The target was the PTS EIIA type-2 domain-containing protein from Gammaproteobacteria bacterium SG8_31.

Target sequence: MDIASIIEPSRVLRNVEARSKKHALDILSEMIAGADENLSQGEVFDSLIGREKVGCTAMPGGVAIPHGCIDGIDKIIGAFVKLGEPVDYDTPDEGPVDLMFAVVLPKSPGTDRKACLREIASMFEQPSFLRMLRNARSSRALYDMIKAQMTPQSASA

Starting binder: NEEEELKKLKEELEKVVKELKKEQEELEKYPSKSFEEFREKAQSLIRVLEYFLESGNDGKNLIEDFKYLIKLAEKYKSLLIEYLKKAEKKKSQ

Predicted structure:
């Protein structure tokens, strides 16, 4: 699965102002819905919130990976934000979140959801990567950092 | 000392960036859609490396960050070489 096709420059933003976890998820849902004319913001939001209710998607280092599955898409669609101020993520042990990579995945059997989510999570386990994301001065720099980090293990032809 | 190590790491990163640009330029001679996504990733990495080198060198973790970027750059260089081998093989077929 090619994780590098998950994002585009229009779906990576820095200095995003969000009042809360829910507001941040709403913003990310709008960004994702913009990638496919058949997706609505409400449909994406409901999918992300529904998954959050089963178990918080925060991880160490101020990062969250909100995700959900949606019928009617044939590609994984992602969006990334660096929040201007961190938001409370209802996590007593993980602290507030300022880096969010939201992903919606097809329900089709050909999509390896666990591998996708594991690969995204592993990027954010790198402290140097997190520092670069937080020090980036433009949304384009954020996009380039994420794109470069999604490196294939070997050449494919 | 720390200043000397940072200078060596910066020089090493600058060298790898030059090598990456050279290999990327060579791969561009093989117009193939199957390589295009990797070319875009390599271009993004080169921009990231140049951004890092330009942005100043203050920070608590510069040695760690330089080492991380050098490792990432070396991985991309190895991949570029693999893609070039595949591109040359396809052309000869």

Nothing here was measured: the structures and binding effects are all computational predictions.

The first step was Y76V, in the binder's third helix, where Tyr76 had hydrogen-bonded to and rested against target Ala148 and Thr151. With this mutation, the binder was predicted to bind less strongly, so the starting design remained the parent. Valine kept no steady contact, probably because it is too short and has no hydroxyl.

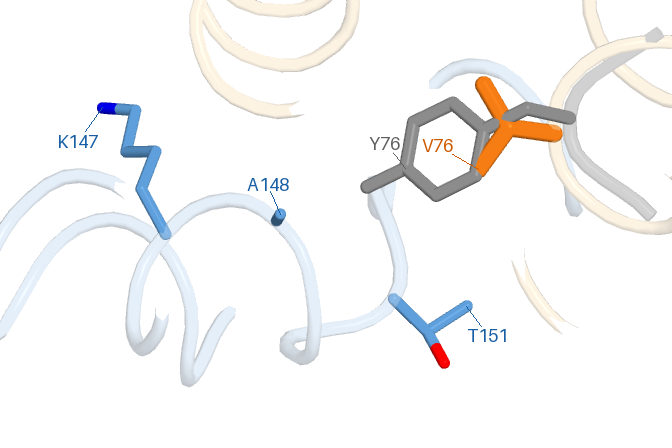
Y76V near target Lys147, Ala148 and Thr151, with the old side chain gray, the new one orange and target residues blue. Throughout, dashed lines are the polar contacts of just the one model drawn; the text goes by what most predictions agree on, which may be fewer bonds.

L49I changed a second-helix leucine that had no lasting contact with the target. What it did to predicted binding was improve it, and this variant became the parent. Ile49 stayed off the interface too, but binder Tyr51 gained contact with target Ala141 and a hydrogen bond to Asp144. The branched side chain may have subtly altered how the helix sat.

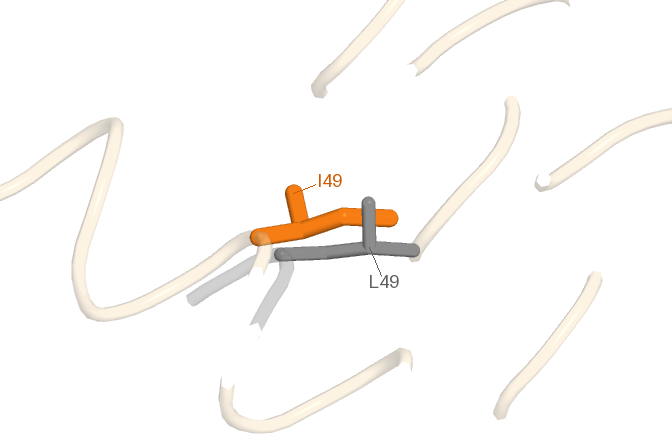
L49I, with no target residue close enough to draw.

N61Y replaced a loop asparagine that lay against target Arg131. Compared with the parent, it was predicted to preserve affinity, and it was not kept. The tyrosine reached target Met132 and Asn135, while binder Leu62 took over at Arg131. Binder Lys60 also came near target Arg137, a like-charge pairing that may have offset any gain.

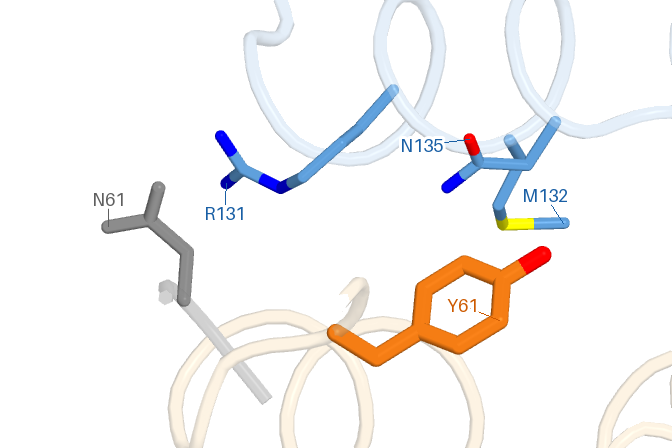
N61Y with target Arg131, Met132 and Asn135, the old binder overlaid on the new pose.

V48K put a charge in the second helix, where Val48 had nestled against target Asp144 and Met145. In the models, it appeared to compromise binding severely. The binder adopted a different pose, with Lys48 touching target Phe45 and forming a salt bridge to Asp26. The original snug site probably could not accommodate a long, charged side chain.

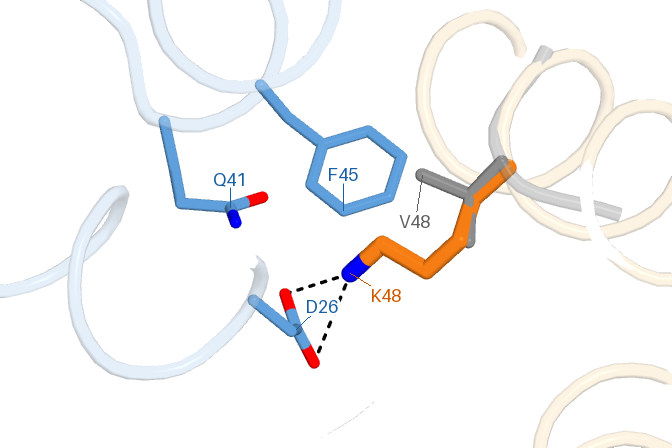
V48K with target Asp26, Gln41 and Phe45, the old binder overlaid on the new pose.

Next came K86L in the third helix, where Lys86 had touched target Ala155 and hydrogen-bonded to its backbone. The computed outcome was no real change in binding, and the parent stayed. Leucine only grazed Ala155, while binder Glu82 gained a hydrogen bond to target Ser154. Bonds to this probably flexible tail seemed interchangeable.

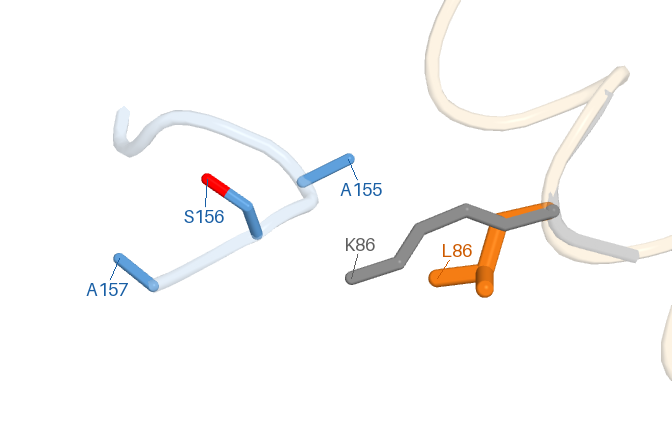
K86L beside target Ala155, Ser156 and Ala157.

D65Y swapped a third-helix aspartate that had a hydrogen bond to target Ser128 and a salt bridge to Arg131. Mutated this way, the binder was expected to bind far less strongly. No reliable pose emerged, so the tyrosine's contacts could not be described. Losing a carboxylate suited to both partners was a plausible cause.

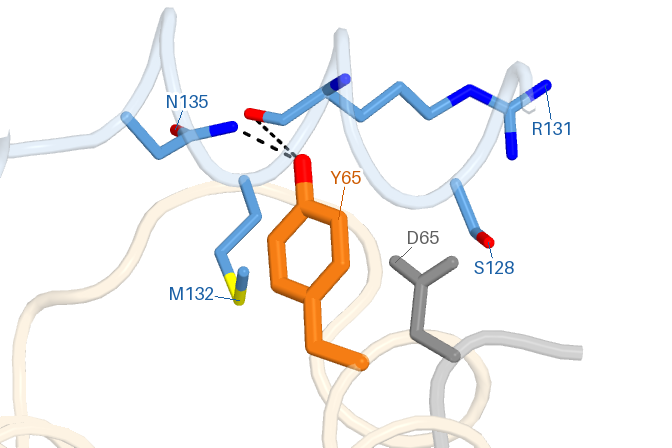
D65Y with target Ser128, Arg131, Met132 and Asn135.

E37W removed a second-helix glutamate that sat near the like-charged target Asp2. Its effect on modelled binding was to reduce it. Tryptophan met target Ala4 and Pro152, but the pose shifted: binder Phe38 lost Pro152, and Tyr51 lost Ala141 and Asp144. Making room for the ring apparently cost more than relieving the repulsion gained.

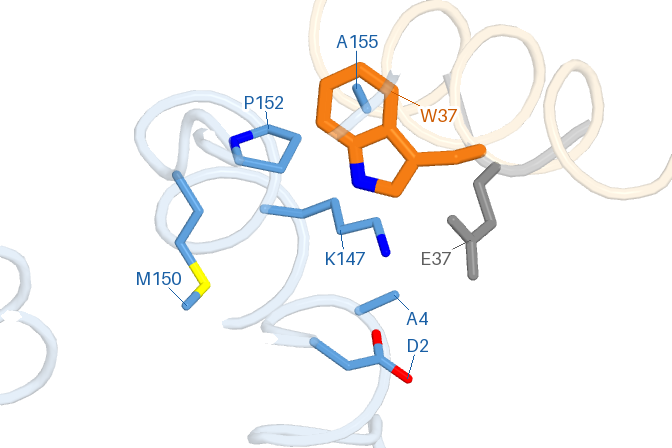
E37W among target Asp2, Ala4, Lys147, Met150, Pro152 and Ala155.

D65T put a small polar residue in place of the binder aspartate that engaged target Ser128 and Arg131. Relative to the parent, it was predicted to reduce affinity sharply. Threonine held no steady contact, and neighbouring Glu64 lost its own salt bridge to Arg131. Since both small and large neutral replacements fared badly, the aspartate's charge and fit were probably what mattered.

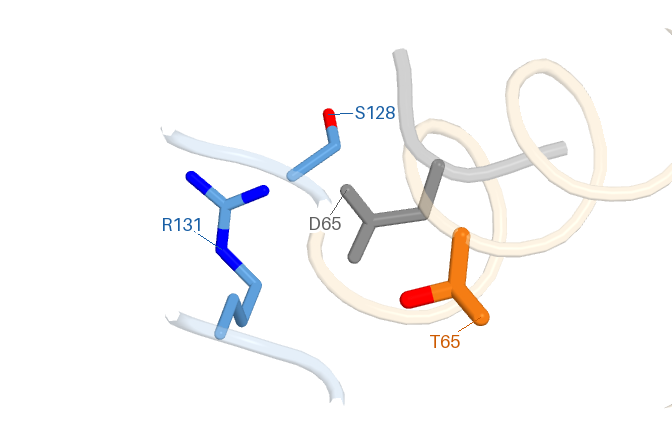
D65T beside target Ser128 and Arg131.

Y83V shortened a third-helix residue that had leaned on target Ala155. By the calculations, it appeared to weaken binding and was dropped. Valine hardly reached Ala155, and binder Glu82 and Lys86 lost their packing against it too. The aromatic ring may have helped hold the target's tail along the helix.

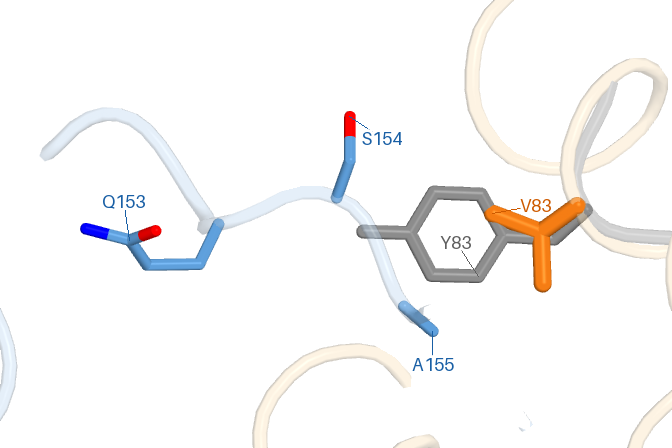
Y83V near target Gln153, Ser154 and Ala155.

K41Q neutralized a second-helix lysine that, in the parent, lay against target Lys147. The predicted outcome was a gain in binding, and the mutation joined L49I in the parent. Glutamine touched target Ala4, Lys147 and Pro152 and hydrogen-bonded to the backbones of Lys147 and Met150. Binder Glu37 also gained a salt bridge to Lys147. A neutral amide likely suited this spot because it could bond to the backbone without crowding positive charges together.

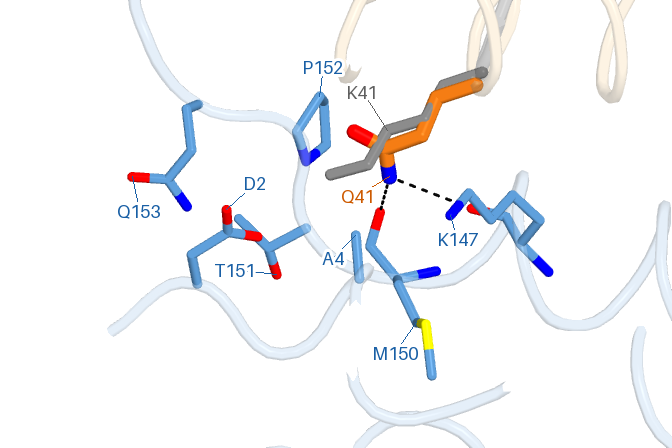
K41Q among target Asp2, Ala4, Lys147 and Met150 through Gln153.

E28R reversed a charge in the first helix, at a position with no stable target contact. So mutated, the binder was predicted to bind about as strongly, and the parent was retained. Arg28 also stayed clear of the target, which probably explained the result, although the bridge from binder Glu37 to target Lys147 disappeared.

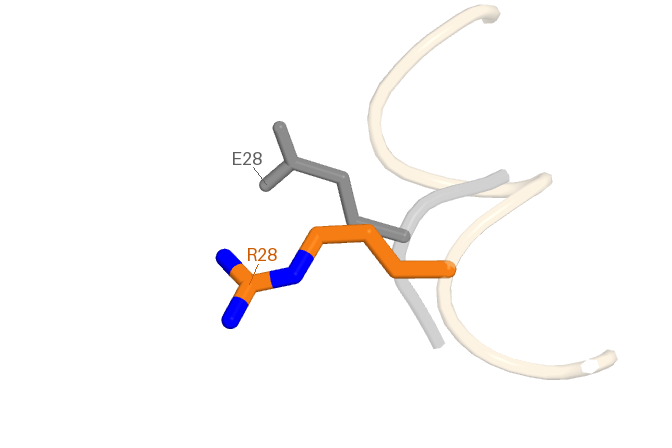
E28R, with no target residue within drawing range.

N61Y was then tried on the updated parent, whose Asn61 still touched target Arg131. What it did to computed binding was essentially nothing, and it was left out. Tyrosine again met target Met132 and Asn135, and binder Lys60 again approached target Arg137, suggesting the same trade-off.

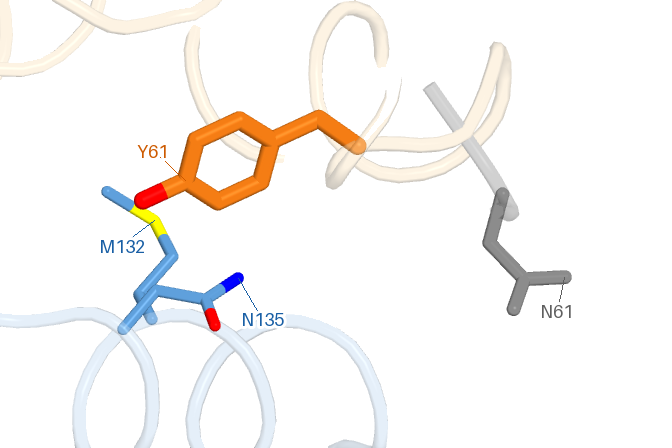
N61Y with target Met132 and Asn135, the old binder overlaid on the new pose.

L45F enlarged a second-helix leucine that rested on target Ala148. Against the parent, it was predicted to leave affinity about the same and was not adopted. The ring covered the same alanine and found no new partner, so the extra bulk seemed to add little.

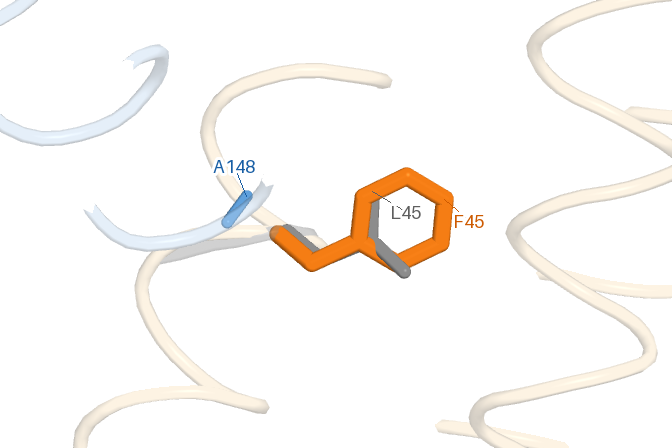
L45F beside target Ala148.

L72K replaced a third-helix leucine that only brushed target Ala148 and Gln149. In the predictions it appeared neutral, leaving the parent unchanged. Lysine hydrogen-bonded to Gln149, but binder Tyr76 lost its packing against Ala148, and these effects may have cancelled.

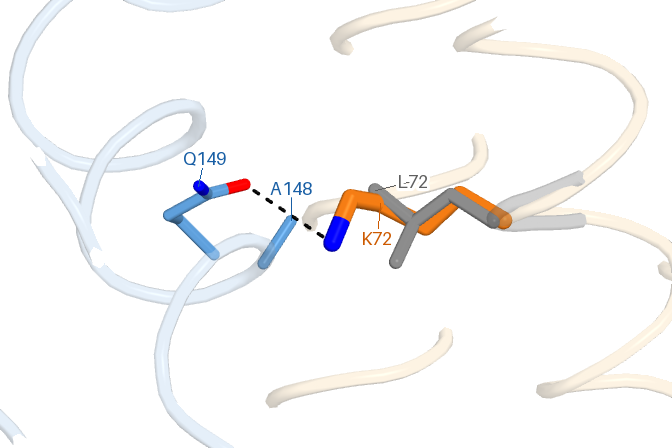
L72K near target Ala148 and Gln149.

S34K lengthened a second-helix serine that had no consistent target contact. The modelled outcome was no real change in binding, and it was not carried forward. Lysine hydrogen-bonded to the backbones of target Ser154, Ala155 and Ala157. Meanwhile, binder Glu37 lost its bridge to Lys147 and Tyr51 its bond to Asp144, perhaps offsetting that gain.

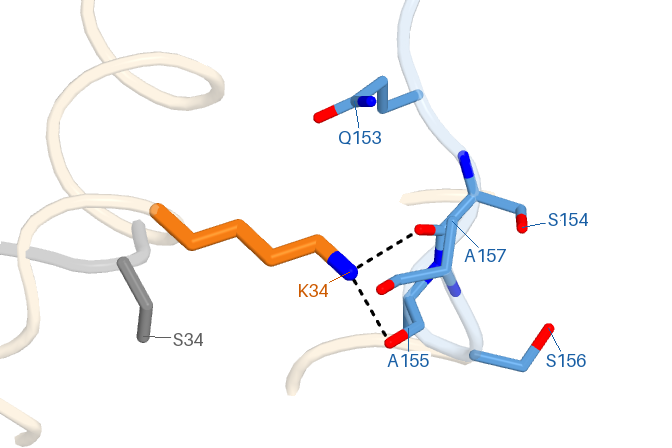
S34K beside target Gln153 through Ala157.

The best design overall carried L49I and K41Q. It had a confidently modelled interface and was predicted to bind better than the starting design.

Final binder: NEEEELKKLKEELEKVVKELKKEQEELEKYPSKSFEEFREQAQSLIRVIEYFLESGNDGKNLIEDFKYLIKLAEKYKSLLIEYLKKAEKKKSQ

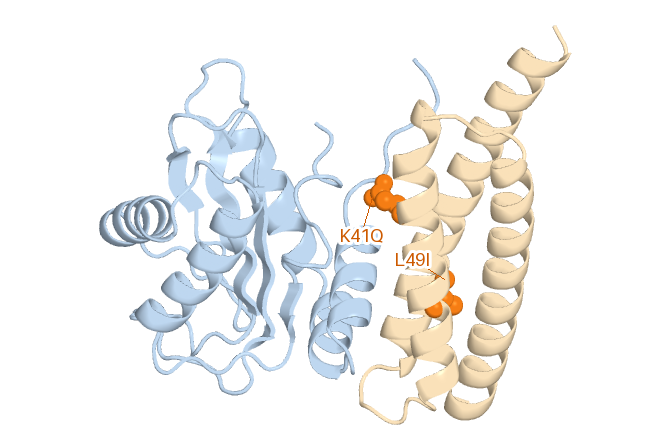
The final complex, with the target pale blue, the binder pale orange and the side chains changed from the start as orange spheres.

For this target, the predictions favored a binder whose second and third helices carried the interface. The strongest preferences were for aspartate at binder position 65, facing target Ser128 and Arg131, and a compact hydrophobic residue such as valine at 48, against Asp144 and Met145. Tyrosine beat valine at 76, by target Ala148, and at 83, along the tail. Glutamine was preferred to lysine at 41, beside target Lys147, and isoleucine to leucine at 49, just off the interface. Binder Ser44, Arg47 and Tyr51 around target Asp144, and Tyr68 and Leu69 against Met132, also contributed contacts but were never mutated.

The models argued against removing the charge at binder position 65, adding lysine at 48, shrinking the tyrosines at 76 and 83, or placing tryptophan at 37. Positions 28, 34, 45, 61, 72 and 86 tolerated the mutations tried, but new contacts there brought no clear predicted gain, often coming with a loss or a charge clash elsewhere.